The target was a PIN domain-containing protein from Streptosporangiales, possibly a single domain of it: MITGHVFDSTALLDLATGKTIYVRARLRASIAQHATIVIPATALARAWQLVPDHGRAVLERLPGMQVVHVDDLDDVIAQQTGLLVTTIPNLGMDAAQAAWSARWRRWPLITAEPDVYKSVPGVRVEQIP

The starting binder was an antibody Fv: VH: QVQLVQSGAEVKKPGSSVKVSCKASGGTFSKYVINWVRQAPGQGLEWMGGIFPSQNIINYAQKFQGRVTITADKSTSTAYMELSSLRSEDTAVYYCARGLREGISRIFVMAVWGQGTTVTVSS VL: QSVLTQPPSASGTPGQRVTISCSGSSSNIGFNFVNWYQQLPGTAPKLLIYDNNKRPSGVPDRFSGSKSGTSASLAISGLQSEDEADYYCAAGDFSSGDLVFGGGIKLTVL

Folding the sequences together gives this model.
Amino acid sequence: MITGHVFDSTALLDLATGKTIYVRARLRASIAQHATIVIPATALARAWQLVPDHGRAVLERLPGMQVVHVDDLDDVIAQQTGLLVTTIPNLGMDAAQAAWSARWRRWPLITAEPDVYKSVPGVRVEQIP
Amino acid sequence: QVQLVQSGAEVKKPGSSVKVSCKASGGTFSKYVINWVRQAPGQGLEWMGGIFPSQNIINYAQKFQGRVTITADKSTSTAYMELSSLRSEDTAVYYCARGLREGISRIFVMAVWGQGTTVTVSS
Amino acid sequence: QSVLTQPPSASGTPGQRVTISCSGSSSNIGFNFVNWYQQLPGTAPKLLIYDNNKRPSGVPDRFSGSKSGTSASLAISGLQSEDEADYYCAAGDFSSGDLVFGGGIKLTVL
Repeated sequence: MITGHVFDSTALLDLATGKTIYVRARLRASIAQHATIVIPATALARAWQLVPDHGRAVLERLPGMQVVHVDDLDDVIAQQTGLLVTTIPNLGMDAAQAAWSARWRRWPLITAEPDVYKSVPGVRVEQIP
Repeated sequence: QVQLVQSGAEVKKPGSSVKVSCKASGGTFSKYVINWVRQAPGQGLEWMGGIFPSQNIINYAQKFQGRVTITADKSTSTAYMELSSLRSEDTAVYYCARGLREGISRIFVMAVWGQGTTVTVSS
Repeated sequence: QSVLTQPPSASGTPGQRVTISCSGSSSNIGFNFVNWYQQLPGTAPKLLIYDNNKRPSGVPDRFSGSKSGTSASLAISGLQSEDEADYYCAAGDFSSGDLVFGGGIKLTVL
């Protein structure tokens, strides 16, 4: 049973800019179904790094939404995330935390860049069209 | 101060189901991971699955997928594990265990254990 | 058999130092923190070591844990008769998503 989804930085940017309706539709469905949206802290940081001015208000509101949970980067997650980056070349730190967040929950990871995760065992990807 | 109290011993026939309860006292239940671990006579520990009620995360060990159902009732601070299609090899002590800290980063650190529930499956 | 490998038994005499080993793989011990559980006869398991080398409150400092690569060790110094128990290592396995245990090691205090 799927009870939530994980958004990586590309999903956050899609939502913030309105590039597609896909991520917005997922968020609306999650609100209606009382399902959780997980945002890894490093993915949020990456989204803030890249978001254009007109998308900033969305990123400001997201962490306060009832269906949204931000995964912190504590010492345990930092070690696991760092080791994953070491073993899978070209996996960014934000993508590695997103993979961690999705893998242990067994929830789909929403992304515009599915190929980034193809070498990560057991990560189920849901591609933004 | 936190205690996990499990339901009493059960004797079951093959093909039936058993549902073991695990009631937590003295703390916030829904923000901790509750894991289920069993131990057959003379054997080692075997993880069955776990639940994090705050985010409705439920995970089953691959071996038990399809036969085990784990649930929680936040209002009574009680977790449940139901195992179906019982066989004699399911005879074991079944434990629930709660995490060390609130949250999800240490989901497999089982700090507080219930007393165990003996389930005997015999014809 | 068990995903993590432990020898089936070990022994020592009071006052000695004993080291209990646990071998895994890159998908479990190599990625995740290792936890250790002590199980005295007829009782539920007890958390002994978490996060490779940390002791919960109430665990004597003669118990210590360490990890190197895909292997972990539990050391017990000043061995006492009440340390006679089964000891289990455990770690999450990133490949399966399961918690995996060692087969357990029976420590006898002679």

The site centred on two helical stretches of the target, Asp75 to Thr87 and Ala99 to Arg105, with neighbouring loops and strands. It mixed hydrophobic side chains, such as Val76, Leu84, Trp100 and Trp104, with the acidic Asp74 and Asp75 and the basic Arg103, Arg105 and Arg106. Residues are numbered sequentially along each chain, not by an antibody convention. All structures and outcomes were computed, and none was measured by experiment.

The first step changed light Gly97 to Trp, and the prediction was a loss in affinity. In CDR-L3, the glycine had made a backbone hydrogen bond to target Arg106. The variant could not be placed with confidence, so I can only suggest that the loop needed the small size or backbone freedom of glycine. The starting design remained the running best.

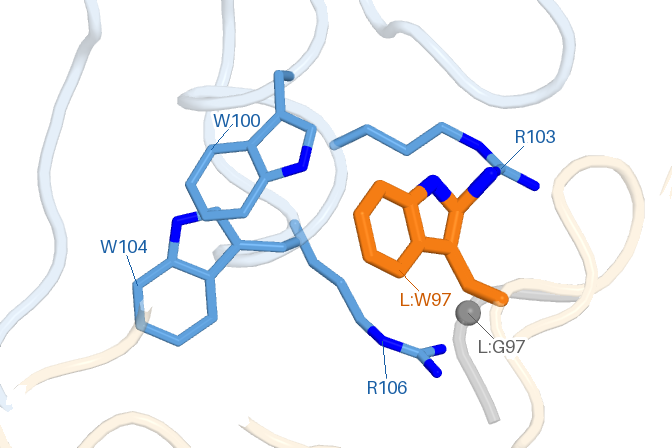
Light Gly97 to Trp, with the old residue in gray, the new side chain in orange, and target Trp100, Arg103, Trp104 and Arg106 in blue. In every panel, a dashed line is a polar contact in that particular model; the text follows the consensus of the predictions, so the two can differ.

The next variant combined heavy Asn56 to Glu with light Ser96 to Tyr, and was predicted to bind worse. The asparagine had rested against target Thr3, while the serine only grazed target Arg103 and Arg106. No reliable complex emerged to show which change was responsible, and both were dropped.

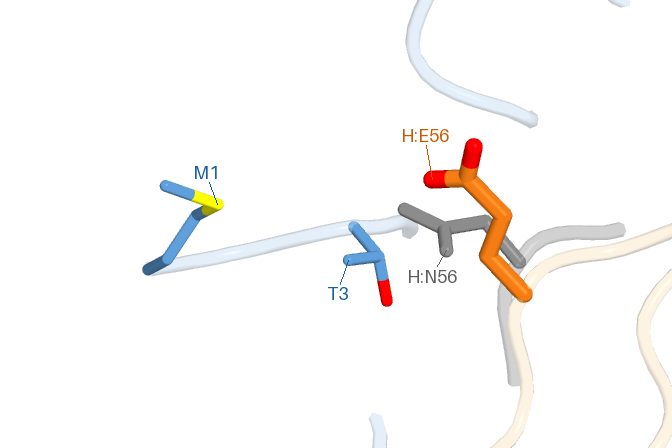
Heavy Asn56 to Glu, with target Met1 and Thr3.

With heavy Ser105 to Thr, modelled binding deteriorated. This CDR-H3 serine had hydrogen-bonded to target Asp74 and lain against target Ile77. Threonine retains the hydroxyl, but its extra methyl may have crowded the site or turned that hydroxyl away. The variant's structure was too uncertain to check, and serine stayed.

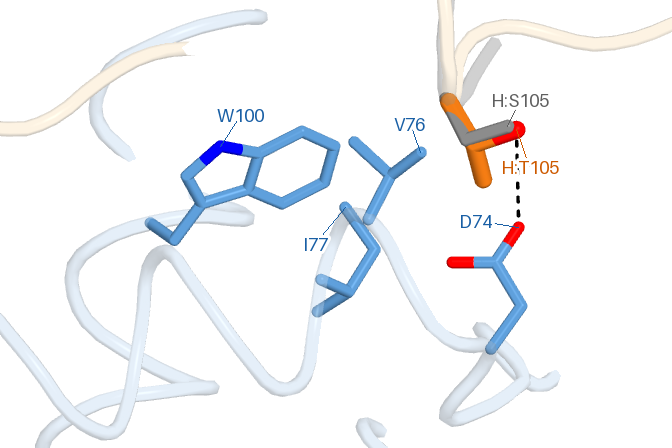
Heavy Ser105 to Thr, with target Asp74, Val76, Ile77 and Trp100.

Light Phe33 to Glu gave a large loss in computed affinity. The ring, in CDR-L1, had covered target Val76 and Gln79, and the variant found no convincing position. Glutamate presumably gave up that packing while bringing a negative charge toward target Asp75. The change was not kept.

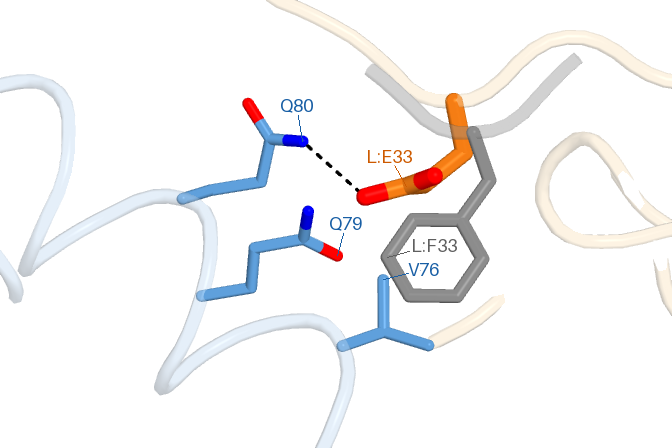
Light Phe33 to Glu, with target Val76, Gln79 and Gln80.

The light Phe94 to Trp variant was predicted to bind far better. The phenylalanine in CDR-L3 had already sat among target Leu84, Arg103, Val120 and Pro121, with its backbone hydrogen-bonded to that arginine. Tryptophan kept all of this, extended to target Ala99, Trp100 and Trp104, and added a hydrogen bond to the backbone of target Pro121. Elsewhere, heavy Ile104 came to rest on target Trp100 and Arg105. My reading is that phenylalanine had left the pocket partly empty, and the indole supplied both the missing volume and a hydrogen bond donor. This became the running best.

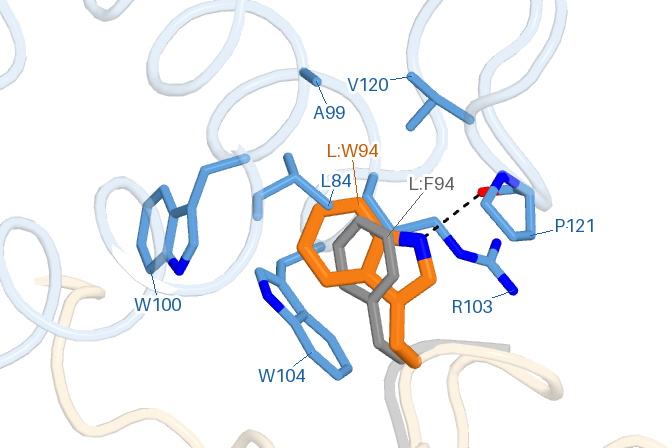
Light Phe94 to Trp, with target Leu84, Ala99, Trp100, Arg103, Trp104, Val120 and Pro121.

On that background, heavy Arg106 to Phe made predicted binding deteriorate sharply. The binder's arginine had formed a salt bridge with target Asp75 and leaned on target Val76. Phenylalanine touched target Val76, Gln80, Trp100 and Trp104, but the salt bridge was gone and the antibody sat differently on the target. The new packing apparently could not replace a charge pair that helped position CDR-H3, and arginine was retained.

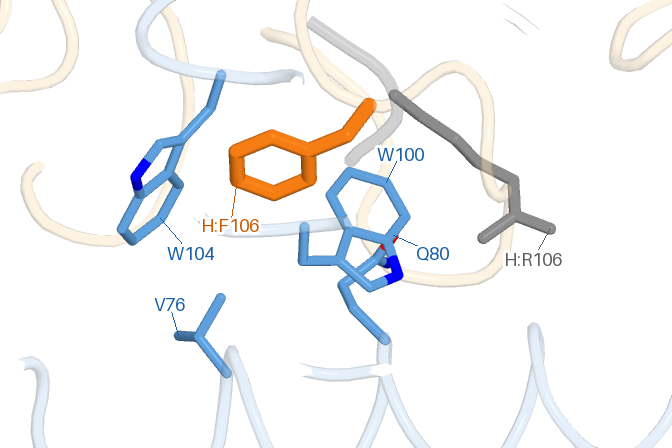
Heavy Arg106 to Phe, with the earlier binder superimposed on the new pose beside target Val76, Gln80, Trp100 and Trp104.

Heavy Gln55 to Glu brought a large loss in predicted affinity. In CDR-H2, the glutamine had packed against target His69 and hydrogen-bonded to target Arg105. Glutamate made a salt bridge with that arginine, and heavy Asn59 gained a hydrogen bond to target Arg106. However, the histidine contact disappeared, as did the packing of heavy Ile104 on target Arg105. Those losses, perhaps with the cost of stripping water from a carboxylate, seem to have outweighed the gains. Glutamine stayed.

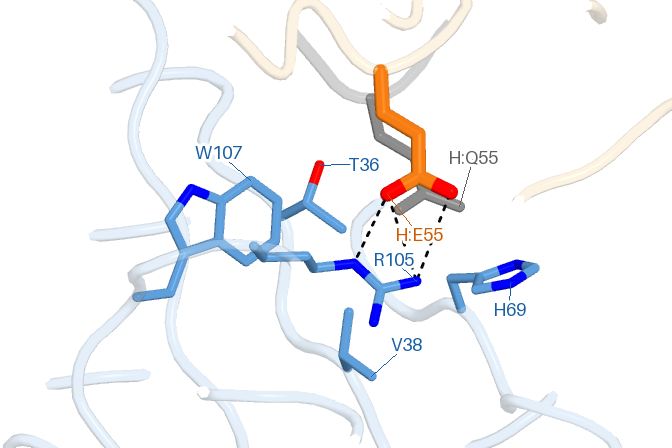
Heavy Gln55 to Glu, with target Thr36, Val38, His69, Arg105 and Trp107.

A variant carrying light Phe33 to Leu and light Trp94 to Asp was expected to bind far worse. It removed both the ring over target Val76 and Gln79 and the indole in the pocket, and yielded no trustworthy complex. I would suspect the aspartate, a short charged group in a largely hydrophobic site, but this step did not separate the two changes. Neither was carried forward.

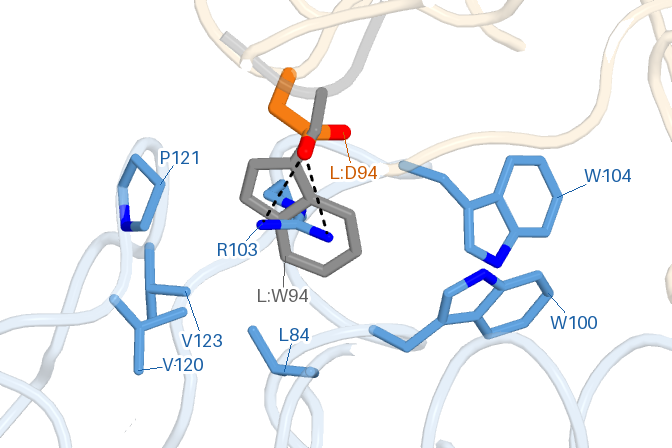
Light Trp94 to Asp, with target Leu84, Trp100, Arg103, Trp104, Val120, Pro121 and Val123.

With heavy Asn56 to Gly, computed binding persisted about unchanged. In the running best the asparagine lay against target Ile2, whereas glycine made no lasting contact. That touch near the target's N terminus therefore seemed to be worth little. The running best stayed as it was.

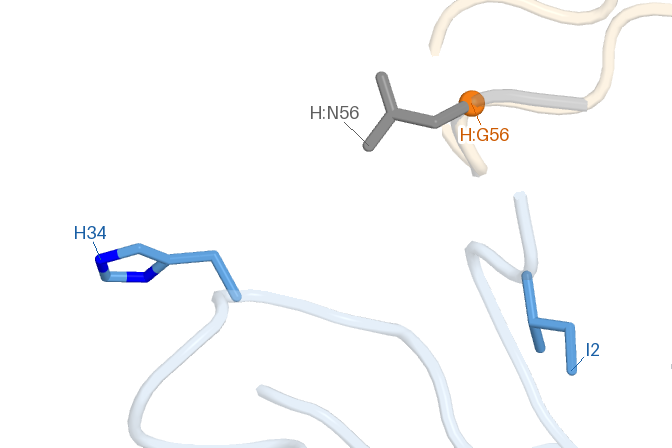
Heavy Asn56 to Gly, with target Ile2 and His34.

Heavy Asn59 to Asp produced a large loss in modelled affinity and was set aside. The asparagine had hydrogen-bonded to the backbone of target Trp104 and packed against target Arg106. An acid might look attractive beside an arginine, but aspartate lacks the amide NH2 that can donate to a backbone carbonyl. Losing that donor was a plausible cause, although the variant's placement was too doubtful to confirm it.

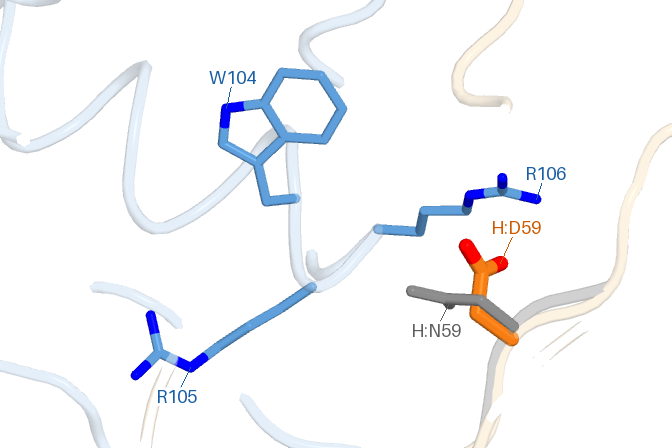
Heavy Asn59 to Asp, with the variant superimposed on the earlier design's pose beside target Trp104, Arg105 and Arg106.

The light Phe31 to Leu variant was predicted to bind better. Phenylalanine had contacted target Gln80, Leu83 and Leu84, and its replacement kept only the leucines. Light Ser96 gained a backbone hydrogen bond to target Arg103, while heavy Ile107 lost its packing on target Trp104 and light Trp94 lost its hydrogen bond to target Pro121. A smaller aliphatic group may have fitted this helix face more comfortably, but such mixed contacts did not clearly explain the gain. Light Leu31 joined light Trp94 in the running best.

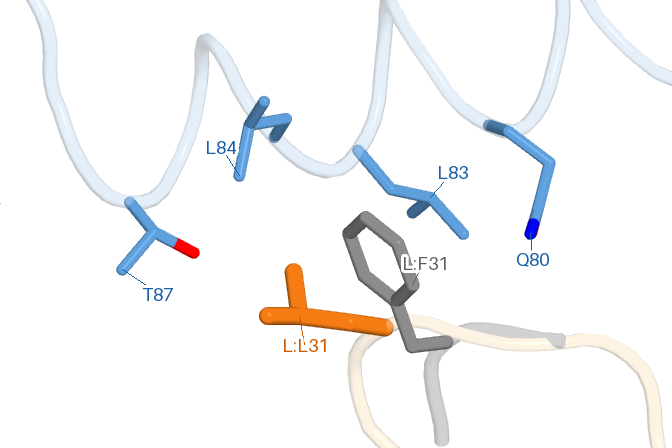
Light Phe31 to Leu, with target Gln80, Leu83, Leu84 and Thr87.

For heavy Gln55 to Asn, predicted binding deteriorated greatly. At this stage the glutamine hydrogen-bonded to target His69 and Arg105 and also lay against the histidine. Asparagine offers the same amide one methylene shorter, and with it no dependable arrangement was found. Taken with the glutamate result, this suggested that the position needed both reach and a neutral amide. Glutamine again stayed.

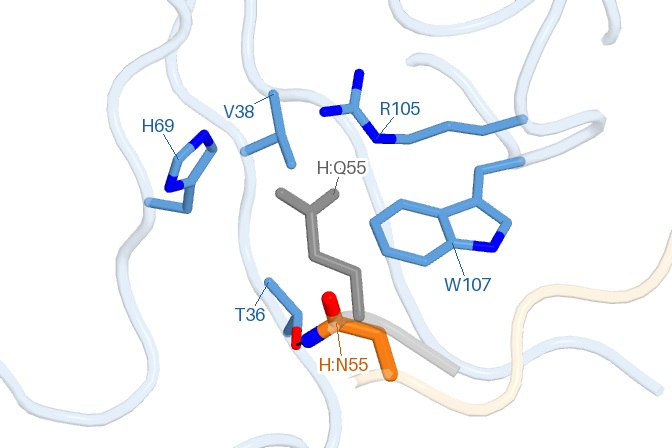
Heavy Gln55 to Asn, with target Thr36, Val38, His69, Arg105 and Trp107.

Light Trp94 to Ile caused a large loss in computed affinity. The indole had spanned the pocket from target Leu84 to Trp104 and Pro121, and without it the complex was poorly defined. Hydrophobic character alone was apparently insufficient, since a short branched chain cannot cover the surface of a broad, flat ring. Tryptophan was kept.

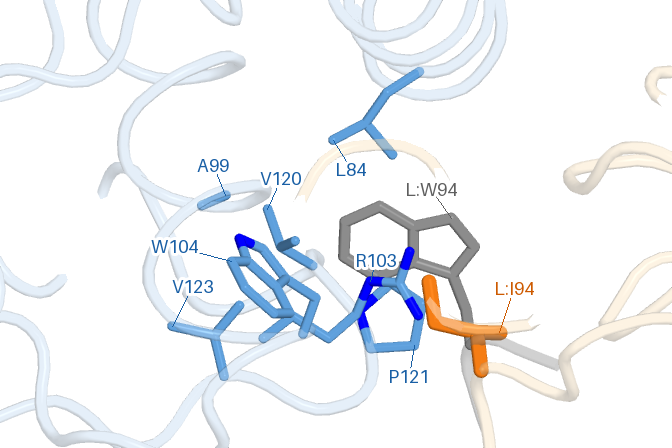
Light Trp94 to Ile, with target Leu84, Ala99, Arg103, Trp104, Val120, Pro121 and Val123.

The variant pairing heavy Asn56 to Gly with heavy Ile104 to Phe was predicted to bind better. The asparagine's backbone had by then been hydrogen-bonded to target Thr3, and glycine merely brushed target Ile2 and Trp107. Phenylalanine kept the isoleucine's contacts with target Trp100 and Arg105 and added target Trp104. Heavy Ile107 also regained its packing on target Trp104, and light Trp94 its hydrogen bond to target Pro121. Since the glycine alone had been neutral, the new ring among the target's tryptophans was the likelier cause, though it was never tried by itself. Both changes entered the running best.

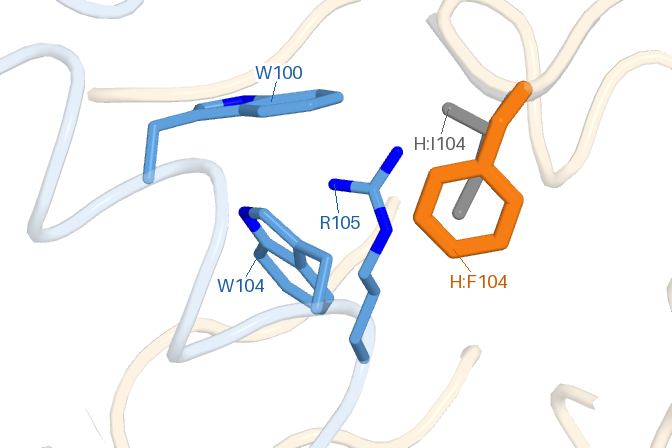
Heavy Ile104 to Phe, with target Trp100, Trp104 and Arg105.

With heavy Gly56 to Met, expected binding stayed about the same. Methionine packed against target Ile2, which glycine had hardly reached, but contact at this edge again appeared to count for little. Glycine remained.

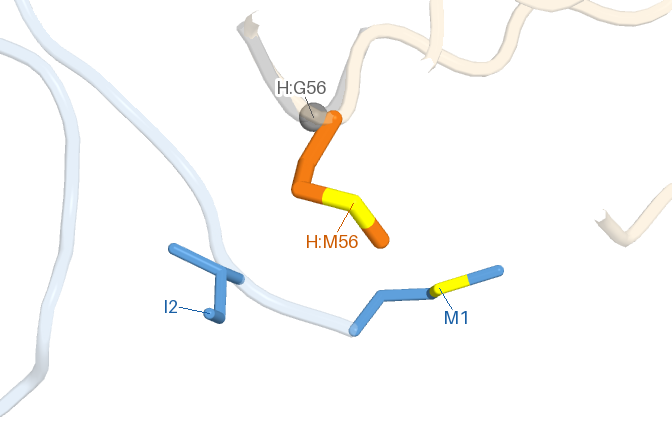
Heavy Gly56 to Met, with target Met1 and Ile2.

The best design overall thus carried light Phe31 to Leu, light Phe94 to Trp, heavy Asn56 to Gly and heavy Ile104 to Phe. It was predicted to bind far better than the start, and its interface was modelled with confidence.

Its sequence was: VH: QVQLVQSGAEVKKPGSSVKVSCKASGGTFSKYVINWVRQAPGQGLEWMGGIFPSQGIINYAQKFQGRVTITADKSTSTAYMELSSLRSEDTAVYYCARGLREGFSRIFVMAVWGQGTTVTVSS VL: QSVLTQPPSASGTPGQRVTISCSGSSSNIGLNFVNWYQQLPGTAPKLLIYDNNKRPSGVPDRFSGSKSGTSASLAISGLQSEDEADYYCAAGDWSSGDLVFGGGIKLTVL

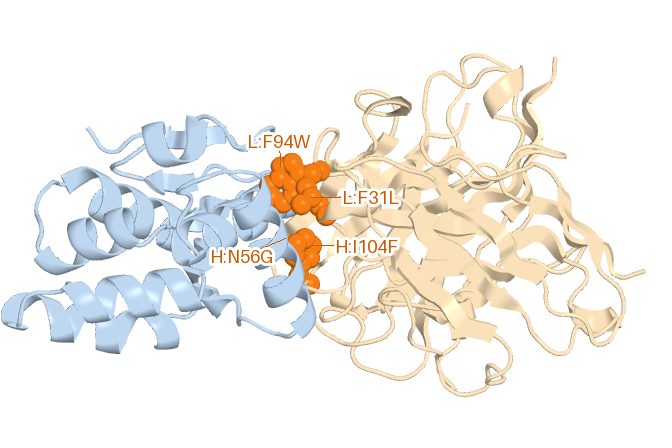
The whole final complex, with the target in pale blue, the binder in pale orange and the side chains that differ from the start as orange spheres.

Above all, the predictions favored a large aromatic at light 94, filling the pocket lined by target Leu84, Trp100, Trp104 and Pro121, where tryptophan far surpassed phenylalanine and isoleucine. Around it they favored leucine at light 31 against target Leu83 and Leu84, phenylalanine at light 33 over target Val76, and probably phenylalanine at heavy 104 against the target's tryptophans. The preferred polar contacts were heavy Arg106 with target Asp75, heavy Ser105 with target Asp74, heavy Gln55 with target His69 and Arg105, and heavy Asn59 with the backbone of target Trp104. Heavy 56 tolerated asparagine, glycine or methionine. The predictions argued against adding bulk at light 97 or heavy 105, shortening heavy 55, trading the salt bridge at heavy 106 for a ring, and replacing interface rings or amides with acids, even beside the target's arginines.